Mutations of an antibody Fv against a DUF4911 domain-containing protein

A phenylalanine on one of the target's helices presents its ring to both chains of the starting antibody Fv. The target is a DUF4911 domain-containing protein from Bacilli, and the sequence used may be a single domain of it. All structures and binding effects described here are computed, not measured.

Target sequence: MESMIIPKKETLIYFDKVDSWILSEEITDNGIILVFKKDTPKEISTLLDIIKDKLDFKIKDYSISN

Starting design: VH: QVQLVQSGAEVKKPGSSVKVSCKASGGKISSLLISWVRQAPGQGLEWMGWILHLRGKTNYAQKFQGRVIITADESSNTAYMELNSLKSEDTAVYYCAKDRHVVPMPGGVIYQGGLSIWGQGTMVTVSS VL: DIVLTQTPLSLPVSLGDQASISCRSSQSLLQYDGLTRLHWYLQKPGQSPKLLIYKVSDRYSGVPDRFSGSGSGTDFTLKISRVEAEDLGVYFCSQTVFGTPPTFGAGTKLELK

Folding the sequences together gives this model.
Amino acid sequence: MESMIIPKKETLIYFDKVDSWILSEEITDNGIILVFKKDTPKEISTLLDIIKDKLDFKIKDYSISN
Amino acid sequence: QVQLVQSGAEVKKPGSSVKVSCKASGGKISSLLISWVRQAPGQGLEWMGWILHLRGKTNYAQKFQGRVIITADESSNTAYMELNSLKSEDTAVYYCAKDRHVVPMPGGVIYQGGLSIWGQGTMVTVSS
Amino acid sequence: DIVLTQTPLSLPVSLGDQASISCRSSQSLLQYDGLTRLHWYLQKPGQSPKLLIYKVSDRYSGVPDRFSGSGSGTDFTLKISRVEAEDLGVYFCSQTVFGTPPTFGAGTKLELK
């Protein structure tokens, strides 16, 4: 029997708006550490800060690539 | 940036086994989803399986279930793919690759976002 | 398993031409989260594949904007607006739909006339 997971609205927004800007990641016991592309718009980090605590998964931290 | 460096080419006889290594730098192997993909000469790409060592998870393509073992060693920062009971059809270049973005979802589902960093490949030739 | 059918298998071009490569899947690639996980790779002779496009249309870091992807459902296209010598090689589409093994198309060889 397979359980069906319906994503939260914030997770859908993450995949629609944020995911495209990710350069790299590190998976940890306490969530994901993300590195964003050098030219990531400020709006994307602002959006992520608004939604990150409401996602179906944990983001531990993030940074912008040099 | 993560880099993946694989072990050298191997020539094997049918019925034997091969173990290919994939050493990571610029990141911890245990924190990466490492996939293994092969390419027979003049042919396309075939996914074999993956490991996410930190979470103790592996997944194997059904075609290779029972013949492939994918492992990782944190102390050497190296992933391994072992393929047993080799046949001439297993002659291929074997690649390890890191997924661009992996999201572990509730219910044990792991989202894969495309293979962004590839090792240089390891030629395995199986000949009698 | 999801079969990806690429056309053409060989695409001869002159430098500066526009090139268009098709990938057709045996079933819809649209997932429950509204995303379509269809990716494109370039493999140059003697090299590992390199990621070009992910999620149909998103360019990976460092990929020139002359590469564009489009499509939905079962039909997908990679376009190169002006082919350069460094673009020659074999292009693969690939899918990572949940609950099925990842698969690849057979490839399209972009080569000089």

Numbering is sequential along each chain. Binder residues are marked VH or VL, and all others belong to the target. Initially, VH CDR-H3 reaches target Y14, F15, E25 and D56, while the other VH loops meet target I27 to D29. VH R100 and VL K55 form salt bridges with target D19. Each variant is compared with the working design, the best one so far.

VH M105F, in CDR-H3, leaves predicted binding about the same. The methionine rests against target D56, and the larger ring adds target I5 and T11. However, VH H101 loses its packing with target E25 and VH P106 with target D56, which may offset the gain. The methionine stays.

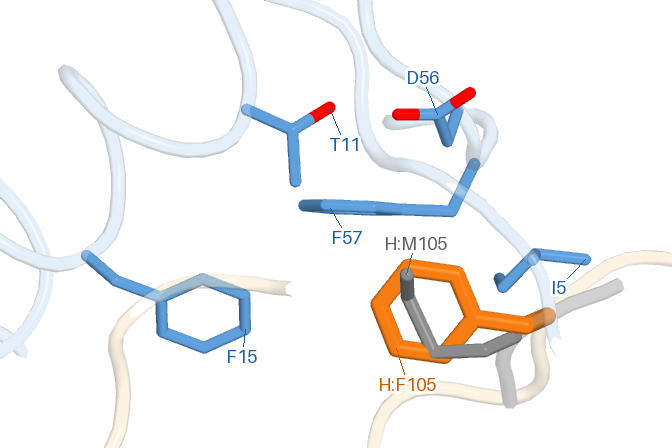
VH M105F near target I5, T11, F15, D56 and F57, with the old side chain gray, the new one orange and target residues blue. Dashes in these pictures mark polar contacts in a single prediction; some don't hold up in repeat predictions, and the text doesn't count them.

VL Y32P, in CDR-L1, performs on a par with the working design in silico. The tyrosine only grazes target I5, whereas proline lies against target M4, as VL Q31 and VH Y111 now do. VH K28 gains a salt bridge with target E26, but VH S31 loses its backbone-to-backbone hydrogen bond with target I27. The exchange brings no net benefit and is dropped.

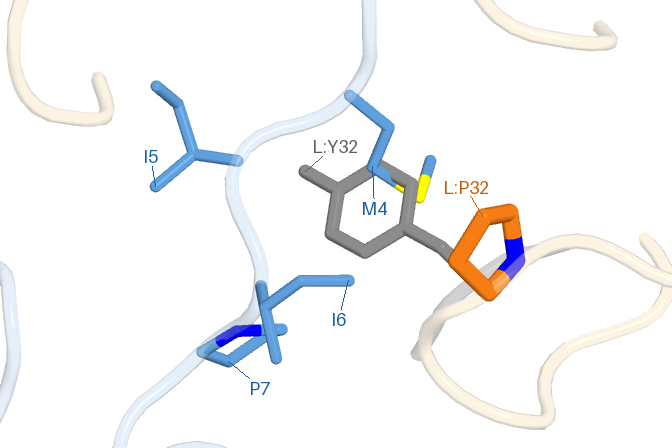
VL Y32P beside target M4, I5, I6 and P7.

Combining VH P106N with VL R59W makes little predicted difference. Unlike proline, asparagine has a backbone NH, and the new CDR-H3 residue hydrogen-bonds to the backbone of target D56 while still lying against it. VL position 59, in CDR-L2, remains at the fringe near target K37. The added bonds may simply replace bonds to water, and neither mutation is kept.

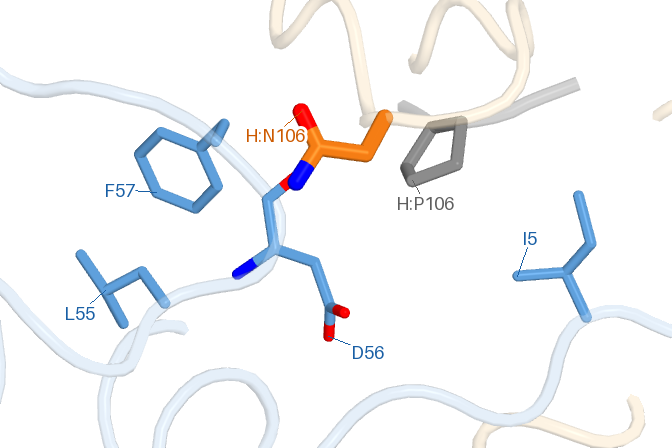
VH P106N with target I5, L55, D56 and F57.

VH H101E underperforms in silico. The CDR-H3 histidine hydrogen-bonds to target Y14 and E25 and nestles against both, along with target I22. The variant cannot be placed reliably, so its contacts are unknown. Glutamate probably suffers from lacking the ring and bringing negative charge close to target E25 and D19. Histidine is retained.

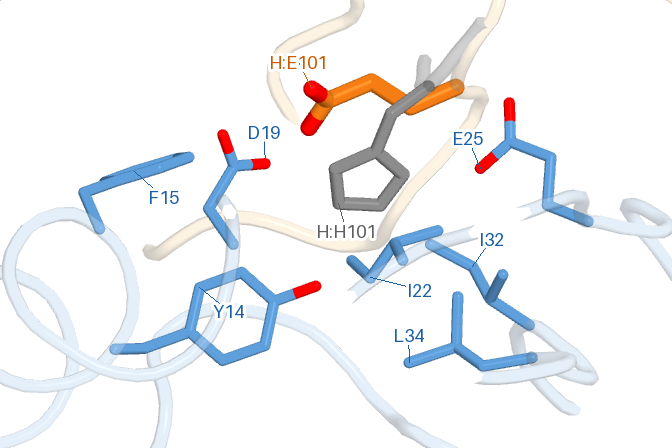
VH H101E laid onto the earlier design's pose, among target Y14, F15, D19, I22 and E25.

The pair VH L54F and VH R100Y is predicted to weaken binding and is discarded. The CDR-H2 leucine covers target I27, T28 and D29, while the CDR-H3 arginine engages both the charge and the backbone of target D19. The variant's position on the target is uncertain. Either bulky ring might fit poorly, and their effects cannot be separated.

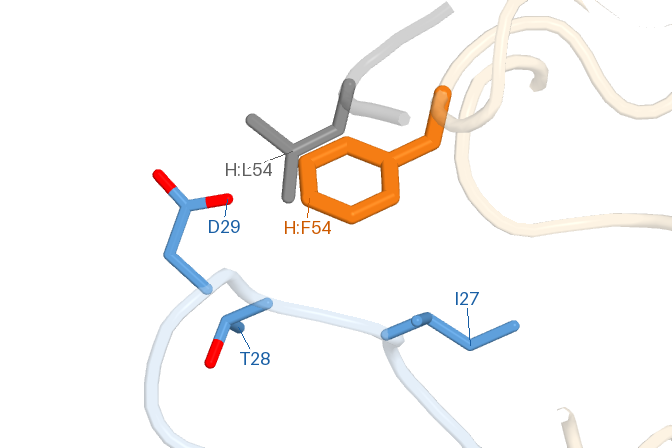
VH L54F next to target I27, T28 and D29.

With VL L35V and VL D58N, predicted binding is essentially unchanged. Valine preserves the CDR-L1 leucine's contact with target F15, suggesting that a smaller hydrophobic side chain can serve there. VL position 58, in CDR-L2, only skims target S20 with or without its charge. The working design stands.

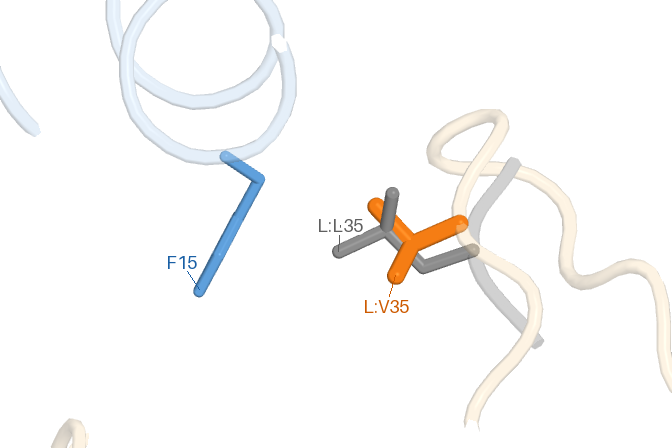
VL L35V beside target F15.

VH K98T together with VH V102N underperforms by a wide margin in silico. Both lie in CDR-H3, where the lysine has no consistent target contact but the valine leans on target I27 and hydrogen-bonds through its backbone to target E25. No dependable binding geometry emerges. A polar amide plausibly suits the isoleucine poorly, although losing the lysine could also disturb the loop. Both are rejected.

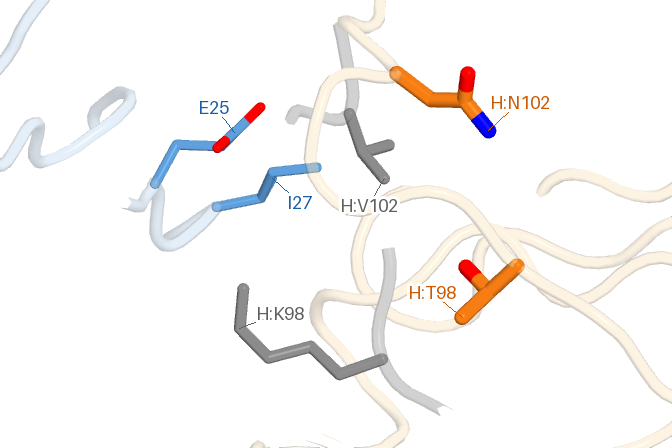
VH V102N and VH K98T, with target E25 and I27.

VH K98N paired with VL R59T is predicted to weaken binding. Neither original residue has a substantial target contact, and the variant's placement is unresolved, so contacts do not explain the loss. Removing positive charge opposite an acidic site, or support from the base of CDR-H3, are possible causes. The pair is set aside.

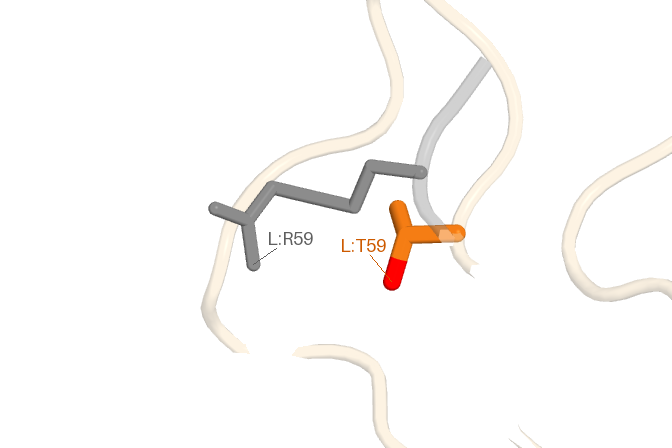
VL R59T, with no target residue close enough to be drawn.

The variant carrying VH P106L and VL L35S also underperforms in silico. It replaces the proline against target D56 and the leucine against target F15, and yields no trustworthy model of the complex. Small, polar serine probably covers the phenylalanine less well than leucine or valine, but the VH mutation may contribute. Neither goes forward.

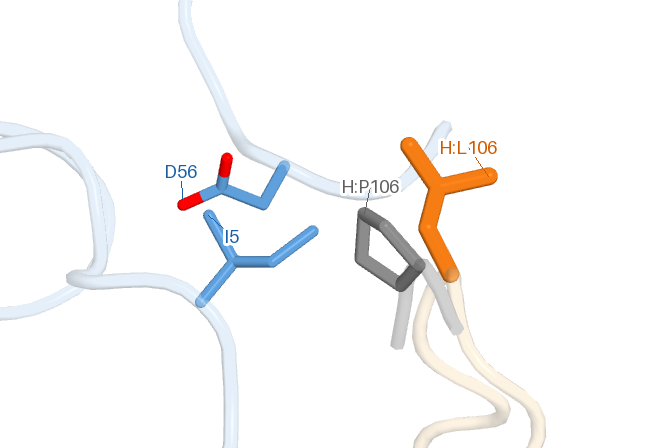
VH P106L near target I5 and D56.

VH R55Y, in CDR-H2, has no appreciable effect on predicted binding. Arginine brushes target I27 and T28, whereas tyrosine settles against I27 and hydrogen-bonds to the backbone of T28. VH S31 meanwhile loses its backbone-to-backbone bond with target I27, so one interaction along this edge seems to be traded for another. Arginine remains.

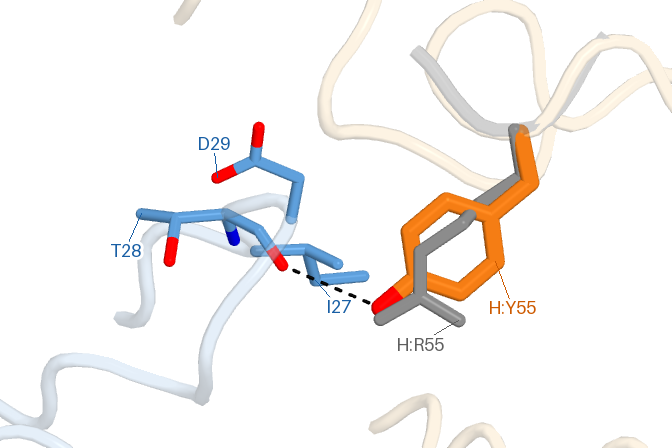
VH R55Y alongside target I27, T28 and D29.

VH R100A matches the working design in silico. Alanine gives up the salt bridge and hydrogen bond to target D19 and scarcely reaches target E25. Its neighbors rearrange: VH K98 forms a salt bridge with target E25, and VH H101 gains hydrogen bonds to target D19 and E25 while losing the one to target Y14. VH S31 loosens its hold on target I27. The arginine appears dispensable when others compensate, but it is kept.

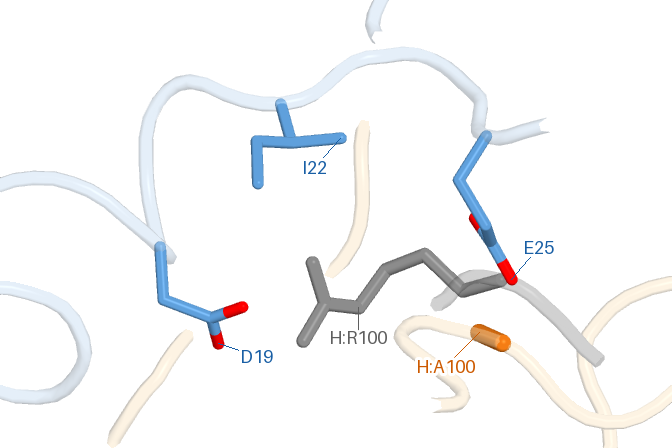
VH R100A with target D19, I22 and E25.

Predicted binding weakens when VH R100K is combined with VL Y54I. The framework tyrosine hydrogen-bonds to the backbone of target S20, which the isoleucine side chain cannot do, and lysine offers fewer hydrogen-bond donors than arginine to target D19. The new arrangement is uncertain. Since alanine is tolerated at VH position 100, the tyrosine's loss is the likelier cause, though it is not isolated. Both mutations are dropped.

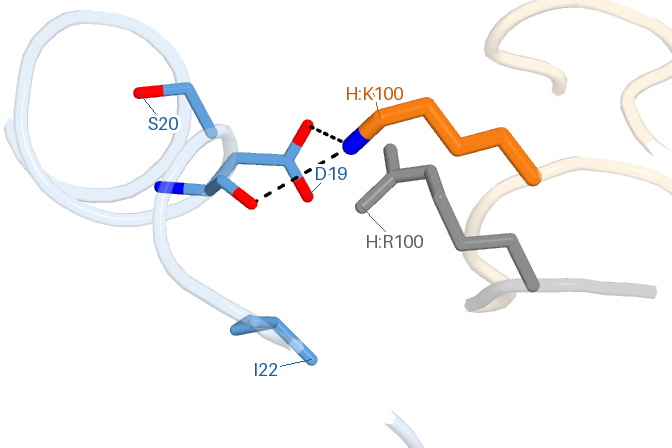
VH R100K near target D19, S20 and I22.

VH Y111H with VL Y54D is predicted to weaken binding greatly and is not adopted. The mutations remove the CDR-H3 tyrosine lying against target F15 and the framework tyrosine bonded to target S20, and the variant finds no reliable placement. Histidine offers less hydrophobic surface, while aspartate is too short to mimic tyrosine and may be repelled by target D19. Either or both could be responsible.

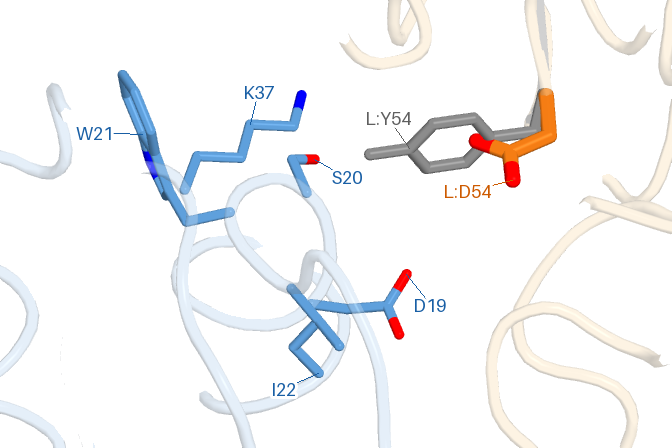
VL Y54D laid onto the earlier design's pose, near target D19, S20, W21, I22 and K37.

VH P104V combined with VH P106F outperforms the working design in silico. At VH position 104, proline makes only glancing contact with target I32 and F57, and valine only with F57. At VH position 106, phenylalanine lies against target I5 where proline met target D56. This hydrophobic pairing may help, as may freeing the CDR-H3 backbone from its prolines, but neither mutation can be credited alone. Both enter the working design.

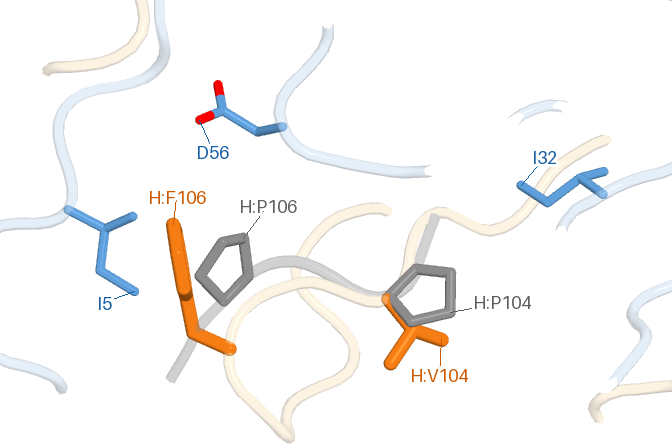
VH P106F and VH P104V, with target I5, I32 and D56.

On this background, VH V102A with VL L35I underperforms in silico. Alanine keeps the backbone hydrogen bond to target E25 but no longer reaches target I27, while isoleucine maintains contact with target F15. New contacts from VH S31 to target E26 and from VL Y32 to target P7 do not rescue the variant. The lost cover of target I27 is the more probable cause, and the working design keeps valine and leucine.

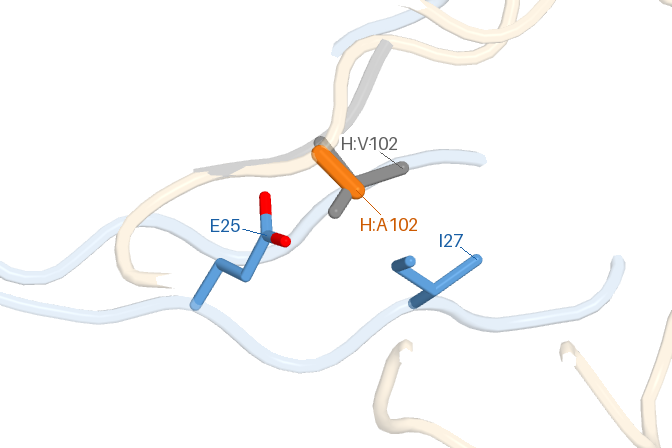
VH V102A beside target E25 and I27.

VL D33Y, in CDR-L1, is predicted to strengthen binding. The aspartate sits against target P7, yet the tyrosine has no persistent target contact. Instead, VL Y32 moves against target I6 and P7 and VH V109 against target I5, while VH S31 loses its backbone-to-backbone bond with target I27. The benefit seems indirect, perhaps because removing a charge beside this nonpolar stretch lets neighboring residues close in. The mutation joins the working design.

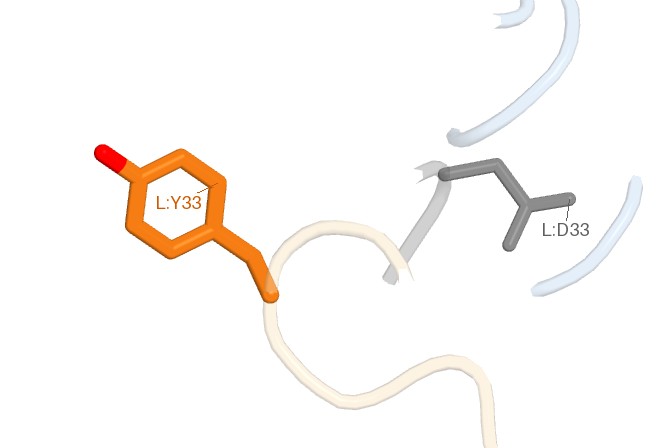
VL D33Y with the old binder laid onto the new pose, and no target residue close enough to be drawn.

VH Y111F underperforms in silico. In the working design, this tyrosine contacts target F15 and D19 and hydrogen-bonds to D19. Phenylalanine retains only the F15 contact, and new packing of VH H101 with target D19 and VH F106 with target K58 does not make up the difference. Because only a hydroxyl is removed, its bond to the aspartate probably matters. Tyrosine stays.

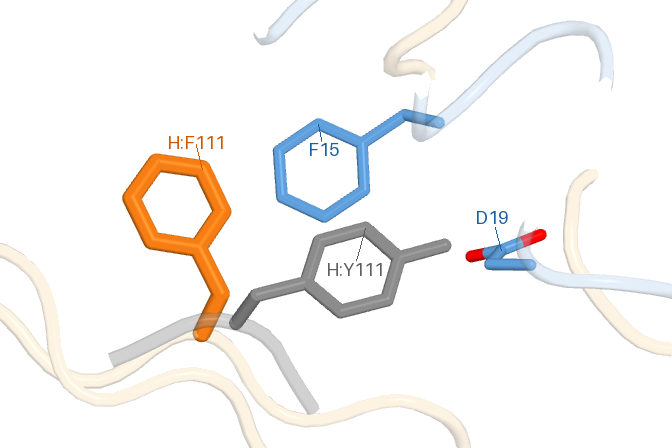
VH Y111F with target F15 and D19.

The best design overall carries VH P104V, VH P106F and VL D33Y, and it far outperforms the starting design in silico.

Final design: VH: QVQLVQSGAEVKKPGSSVKVSCKASGGKISSLLISWVRQAPGQGLEWMGWILHLRGKTNYAQKFQGRVIITADESSNTAYMELNSLKSEDTAVYYCAKDRHVVVMFGGVIYQGGLSIWGQGTMVTVSS VL: DIVLTQTPLSLPVSLGDQASISCRSSQSLLQYYGLTRLHWYLQKPGQSPKLLIYKVSDRYSGVPDRFSGSGSGTDFTLKISRVEAEDLGVYFCSQTVFGTPPTFGAGTKLELK

Its interface is modelled with confidence. VH F106 now lies against target D56 and F57 and forms a backbone-to-backbone hydrogen bond with D56. VL Y32 bonds to the backbone of target I5 and contacts target I6, P7 and L12.

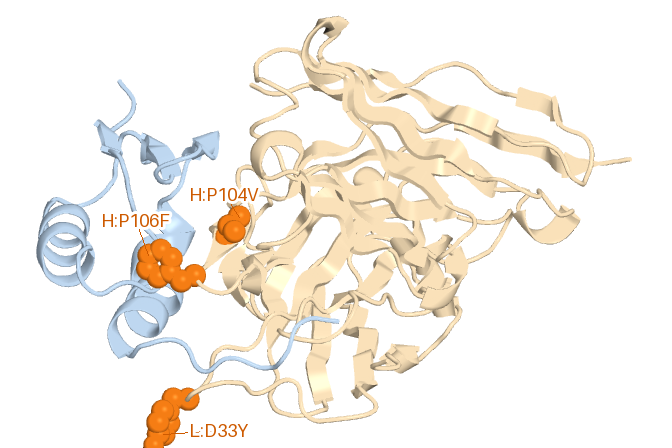
The final complex, with the target pale blue, the binder pale orange and side chains that differ from the start as orange spheres.

For this target, the predictions favor hydrophobic cover of target F15, supplied by VL L35, VH M105 and VH Y111, with hydrogen-bond donors and positive charge around target D19. Tyrosine at VH position 111 serves both needs, and VL K55 and VH R100 supply the charge, although the arginine can give way to alanine. Histidine is favored at VH position 101, between target Y14 and E25, as are valine at VH position 102 against target I27 and, less certainly, tyrosine at VL position 54 beside target S20. Toward target I5 to P7 and F57, the favored features are VH V104 and VH F106 as a pair, and tyrosine in place of aspartate at VL position 33.

The predictions argue against glutamate at VH position 101 and removal of the VH Y111 hydroxyl. On the weaker evidence of paired mutations, they also discourage acidic residues near target D19, small or polar residues at VH position 102, serine at VL position 35 and replacement of VH K98. Extra peripheral contacts bring little predicted benefit when others are lost in exchange.